User: Which surface does this minibinder cover on its target, a PRC-barrel domain-containing protein from Capillimicrobium parvum?

Target: MVVSQRHREWIGHRVDDQHGVRIGTVEEVFIDPETTLTWILVAMGRFTRRHTLVPVRDVVPGDSRLWMPIERSDVTSAPRATGRDAWQRGSFRSLLYRHYGLTGLPRRRGASAATAS

Starting binder: QELTMEELVEILANPKIPKKEAQKAYYKYVLQVVEASGSPEETREALREAYKAIKNHPKLKNNPKLRGRVEFVEKKLKNYFGFTDEELKAVQ

Structure prediction before any mutation:
Amino acid sequence: MVVSQRHREWIGHRVDDQHGVRIGTVEEVFIDPETTLTWILVAMGRFTRRHTLVPVRDVVPGDSRLWMPIERSDVTSAPRATGRDAWQRGSFRSLLYRHYGLTGLPRRRGASAATAS
Amino acid sequence: QELTMEELVEILANPKIPKKEAQKAYYKYVLQVVEASGSPEETREALREAYKAIKNHPKLKNNPKLRGRVEFVEKKLKNYFGFTDEELKAVQ
């Protein structure tokens, strides 16, 4: 995944699940060049911030908030990033896609060269 | 597939439908309005009309078990579409 140049204004936004339950705060926005899917890096918790990637599909953006068609429990049970380079690993990304039911998306072969920028 | 305003109101007004399912239905309707509208003001007008139907439905108006559903809708209109308490109160 690479940093997205789109949706930079979402950084710092509160993220709410489908039922209005707070999930966390957006720290970064990524795009997966193989699927073109946008992912947000969400920081959860107050003191020991934990980070997870949440896929962006059918989001309703508001003033300093994102309302998303997900459950908070699905986010808290998702594979957690254990290091700065976790989301660069193909095995970690595959776990995320499986967790969120996104394995059916078309994938572009050879898109890894685009991630060098 | 698509959810009409009438179908949404009946879902919200039905106490046998779980709260989370009713909230999902409102999310789906809001997303449909956003996608169909050509401007933020068209979106707000469509959501105001849905709120009018929700607010004035006899079961939603008078059944305490369902007041949380109207409150959920009002919170979303304020938090995501810039409605004020005054604007929502003024909807007849």

Model: It covers strands bearing the target's Val60, Arg65 and Trp67, and loops bearing Gln18, His19, Asp58 and Glu71. The binder meets them with its second and fifth helices. Every structure and binding effect here is computed, not measured.

User: What does leucine in place of the binder's Ile11 do?

Model: Predicted binding is essentially unchanged. Neither side chain makes lasting contact with the target from this first-helix position, and the starting design remains the current lead.

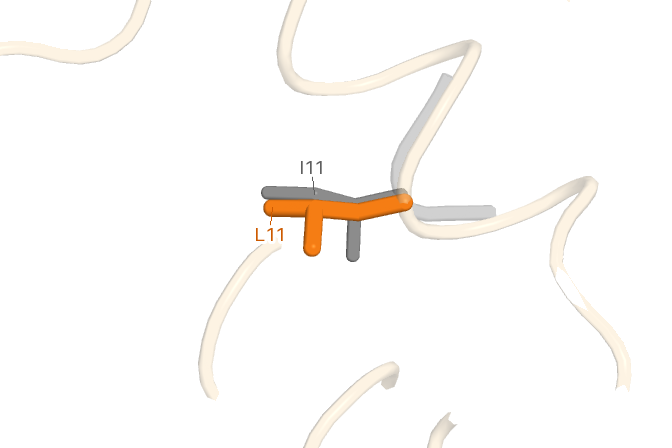
Leucine (orange) in place of Ile11 (gray), with no target residue, otherwise blue, near enough to draw. Only one of the repeated predictions is pictured each time, with dashes for its possible hydrogen bonds; the discussion ignores those that don't recur across predictions.

User: And histidine in place of Leu31, glutamine in place of Asn79 and tryptophan in place of Phe81?

Model: The modelled interface deteriorates sharply. The original residues rest against the target's Asp58, Arg65 and Val60, respectively. This design cannot be placed reliably, so its contacts cannot identify a culprit.

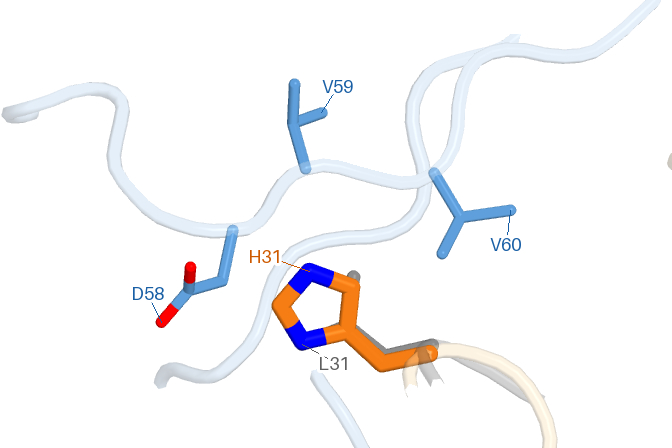
Histidine in place of Leu31, overlaid on the earlier pose beside target Asp58, Val59 and Val60.

User: What about lysine in place of Leu31, serine in place of Glu35 and arginine in place of Tyr80?

Model: These are predicted to diminish binding greatly, leaving no dependable pose. Binder Tyr80 normally hydrogen-bonds to target Asp16 and lies against Gly62, Arg65, Leu66 and Trp67. A positive charge may sit poorly beside target Arg65, though the other changes could contribute.

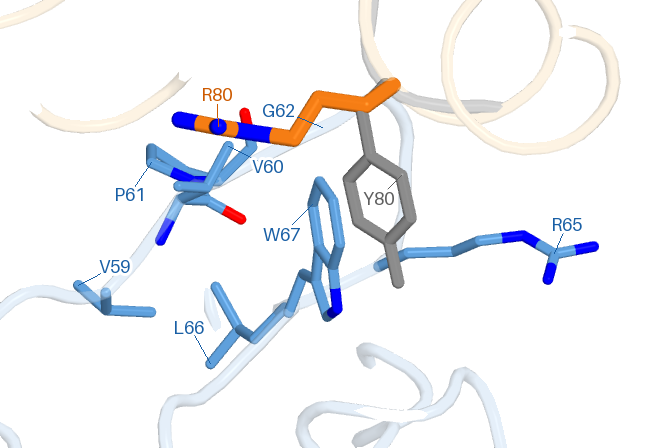
Arginine in place of Tyr80, overlaid on the earlier pose near target Gly62, Arg65 and Trp67.

User: How about glutamate in place of Lys76, phenylalanine in place of Tyr80 and histidine in place of Phe81?

Model: The modelled interaction gets much weaker, and its geometry is uncertain. Phenylalanine lacks the hydroxyl for bonding to target Asp16, glutamate reverses the charge beside target Trp67, and histidine brings polarity to target Val60. Any of these might matter.

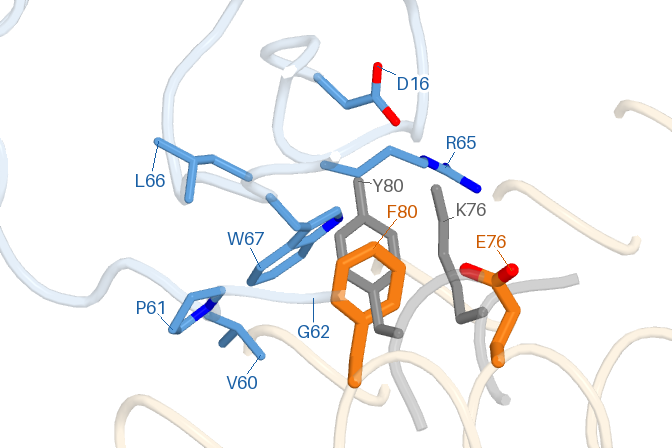
Phenylalanine in place of Tyr80 and glutamate in place of Lys76, with target Asp16, Arg65 and Trp67.

User: And isoleucine in place of Tyr27, with glutamate in place of both Asn79 and Tyr80?

Model: Predicted binding is greatly reduced, with no trustworthy placement. In the current lead, Tyr27 nestles among the target's Gln18, Val60, Trp67, Met68 and Pro69 and hydrogen-bonds to its backbone. Losing both tyrosines plausibly removes much of the interface's core.

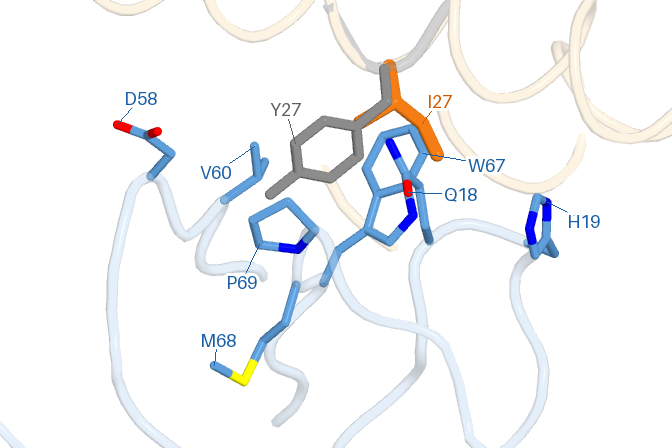
Isoleucine in place of Tyr27, overlaid on the earlier pose among target Gln18, Val60 and Trp67.

User: What does glutamine in place of the binder's Arg67 do?

Model: Expected affinity stays about level. Neither residue steadily reaches the target from this part of the fifth helix, and the change is not kept.

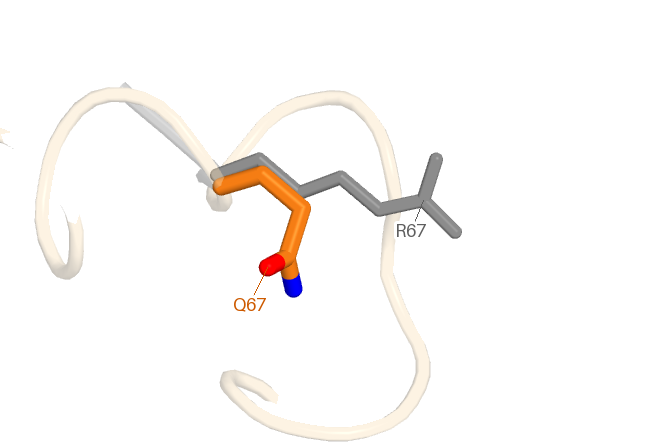
Glutamine in place of binder Arg67, with no target residue near enough to draw.

User: What about serine in place of Ala13, lysine in place of Glu49 and histidine in place of Asn79?

Model: The modelled interface improves, making this the current lead. Only position 79 touches the target, where histidine lies against Arg65 as asparagine did. Binder Tyr27 gains a hydrogen bond to the target's Val60 backbone, and Tyr80 trades packing against target Leu66 for Asp16. The histidine ring may help, but its effect is not isolated.

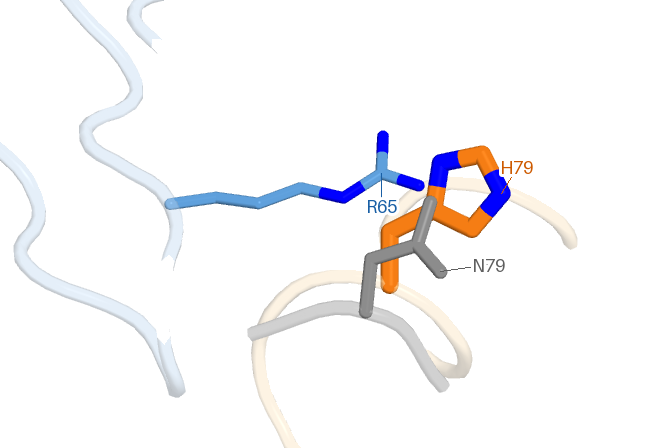
Histidine in place of Asn79, beside target Arg65.

User: On that design, what does lysine in place of Glu35 do?

Model: It is predicted to boost binding. Glutamate held a negative charge near target Asp58, whereas lysine forms a salt bridge with it. Turning repulsion into attraction apparently outweighs the loss of binder Tyr27's hydrogen bond to that aspartate's backbone. Lys35 joins the current lead.

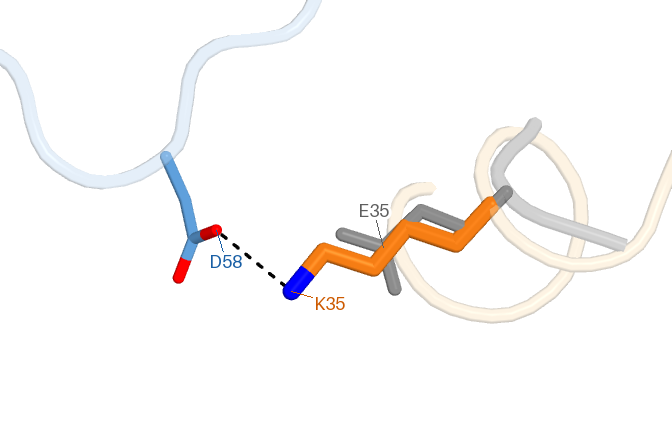
Lysine in place of Glu35, beside target Asp58.

User: And methionine in place of Lys20, threonine in place of Lys24 and alanine in place of Val30?

Model: They are expected to reduce affinity substantially. Methionine still touches target His19 but cannot keep the salt bridge to Glu71. Threonine only grazes target Gln18 and His19, and alanine retains target Trp67 but loses Val60. New contacts elsewhere seemingly cannot compensate.

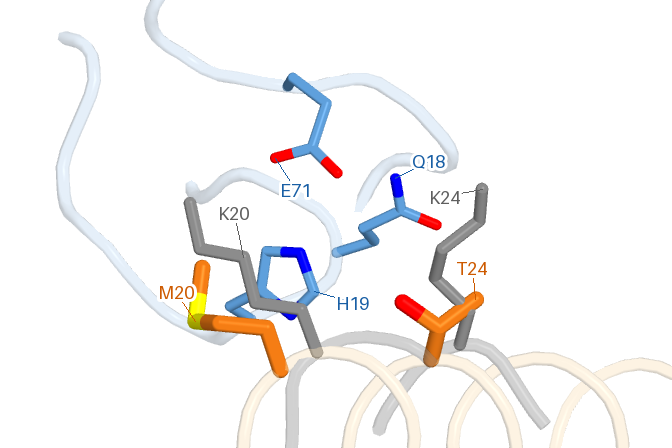
Threonine in place of Lys24 and methionine in place of Lys20, with target Gln18, His19 and Glu71.

User: What about just leucine in place of Lys24?

Model: The modelled interaction gets far weaker. Lysine lies along target Gln18 and His19, while leucine merely brushes Gln18, and binder Tyr27 loses its bond to the target's Val60 backbone. This polar loop seems to suit lysine's slender, charged side chain.

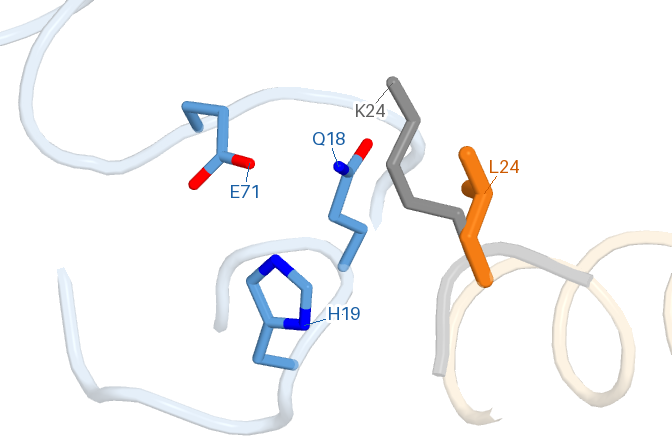
Leucine in place of Lys24, with target Gln18, His19 and Glu71.

User: And just leucine in place of Lys20?

Model: Predicted binding is about the same, so the current lead stands. Leucine keeps the contact with target His19 and gives up the salt bridge to Glu71, suggesting that this bridge adds little.

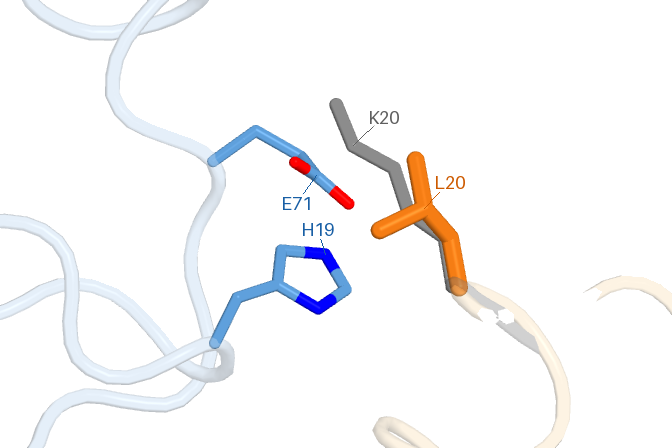
Leucine in place of Lys20, with target His19 and Glu71.

User: How about glutamine in place of Leu31, tyrosine in place of Lys76 and arginine in place of Tyr80?

Model: The modelled interface deteriorates severely, and no clear pose emerges. Leu31 had covered target Asp58 and Val60, while Lys76 and Tyr80 met target Trp67. Losing Tyr80 is again a suspect, though not separable from the rest.

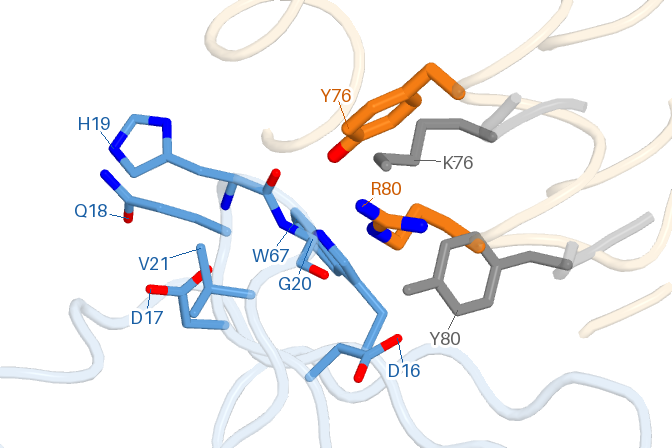
Arginine in place of Tyr80 and tyrosine in place of Lys76, with target Asp16, His19 and Trp67.

User: And arginine in place of Lys16, lysine in place of Gln23 and alanine in place of Leu31?

Model: Predicted binding is much reduced, with the binder's position in doubt. Its loop residue Lys16 had no steady contact, so likelier causes are losing Gln23's hydrogen bond to target His19 or Leu31's bulk against target Asp58 and Val60.

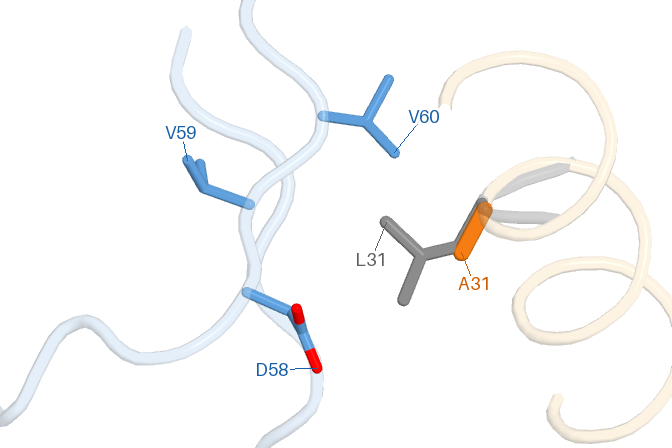
Alanine in place of Leu31, overlaid on the earlier pose beside target Asp58, Val59 and Val60.

User: What about lysine in place of Arg44, glutamate in place of Lys65 and isoleucine in place of Lys76?

Model: Together they are expected to enhance affinity, and all enter the current lead. Only position 76 contacts the target, and nonpolar isoleucine may suit the ring of its Trp67 better than lysine. Binder Lys75 and His79 gain hydrogen bonds to the target's Gly20 backbone and Arg65, respectively, and Tyr27 regains its bond to target Asp58, though some packing is lost elsewhere. No single change can take the credit.

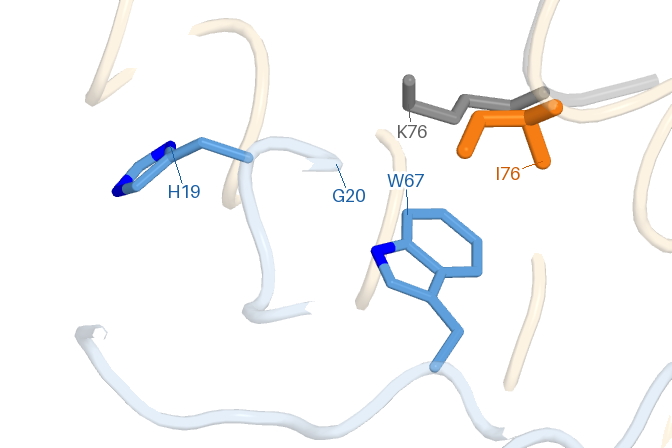
Isoleucine in place of Lys76, with target His19, Gly20 and Trp67.

User: And arginine in place of Lys24, alanine in place of Val30 and phenylalanine in place of Leu31?

Model: The modelled interaction becomes much weaker. Lys24 had met target Gln18 and His19 and, in the current lead, bridged to Glu71; arginine scarcely engages them. Alanine still touches target Trp67. Phenylalanine spreads onto target Val59, Val60, Met68 and Pro69, perhaps crowding binder Tyr27, which loses hold of Val60.

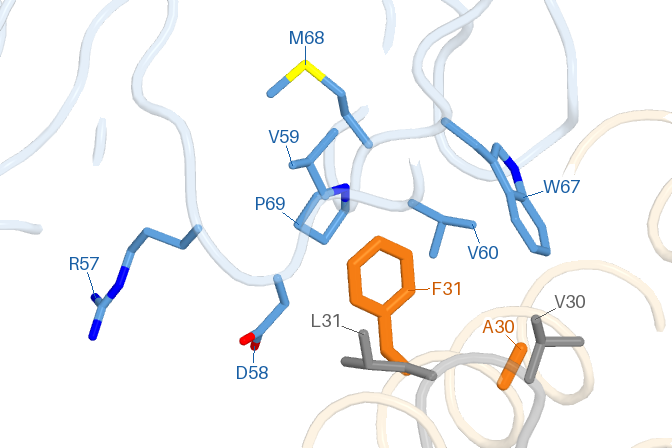
Phenylalanine in place of Leu31 and alanine in place of Val30, with target Asp58, Val60 and Trp67.

User: What about valine in place of Tyr27, aspartate in place of Val30 and leucine in place of Phe81?

Model: This is predicted to diminish binding drastically, leaving no reliable pose. Valine lacks tyrosine's reach and hydroxyl, aspartate would put charge against target Trp67, and leucine offers target Val60 less surface. Each could contribute.

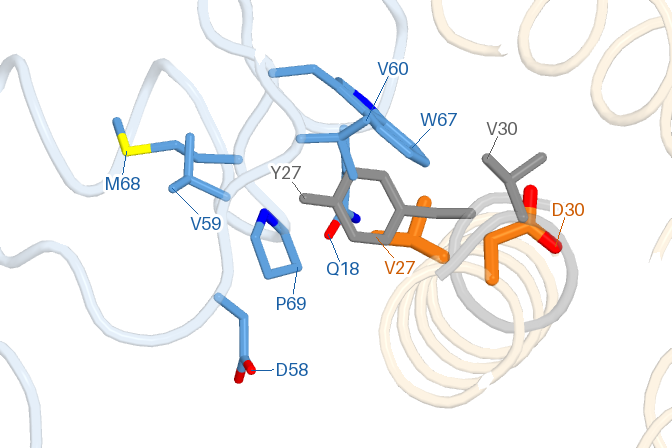
Valine in place of Tyr27 and aspartate in place of Val30, with target Gln18, Val60 and Trp67.

User: Which design comes out best overall?

Model: The one carrying Ser13, Lys35, Lys44, Lys49, Glu65, Ile76 and His79, whose predicted binding is greatly improved over the start.

Its sequence: QELTMEELVEILSNPKIPKKEAQKAYYKYVLQVVKASGSPEETKEALRKAYKAIKNHPKLKNNPELRGRVEFVEKILKHYFGFTDEELKAVQ

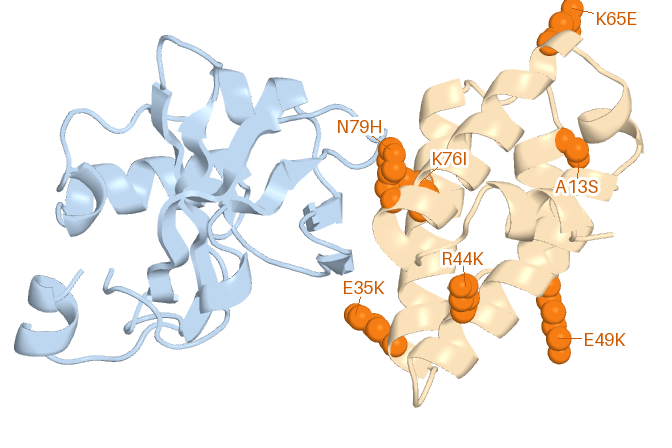
The final complex, with the target pale blue, the binder pale orange and changed side chains as orange spheres.

User: So what does this target want from a binder?

Model: The predictions favor aromatic and nonpolar side chains around the target's Trp67 and Val60. Binder Tyr27 and Tyr80 combine packing with hydrogen bonds, supported by Tyr26, Val30, Phe72, Ile76 and Phe81. At the edges, they favor binder Leu31 and a positive Lys35 beside target Asp58, Gln23 and Lys24 along the target's His19 loop, and possibly His79 against target Arg65. Binder position 20 tolerates leucine.

They argue against a negative charge facing target Asp58 and against replacing binder Lys24. Replacing Tyr27, Val30, Leu31, Tyr80 or Phe81 also looks risky, although that evidence comes entirely from combined changes.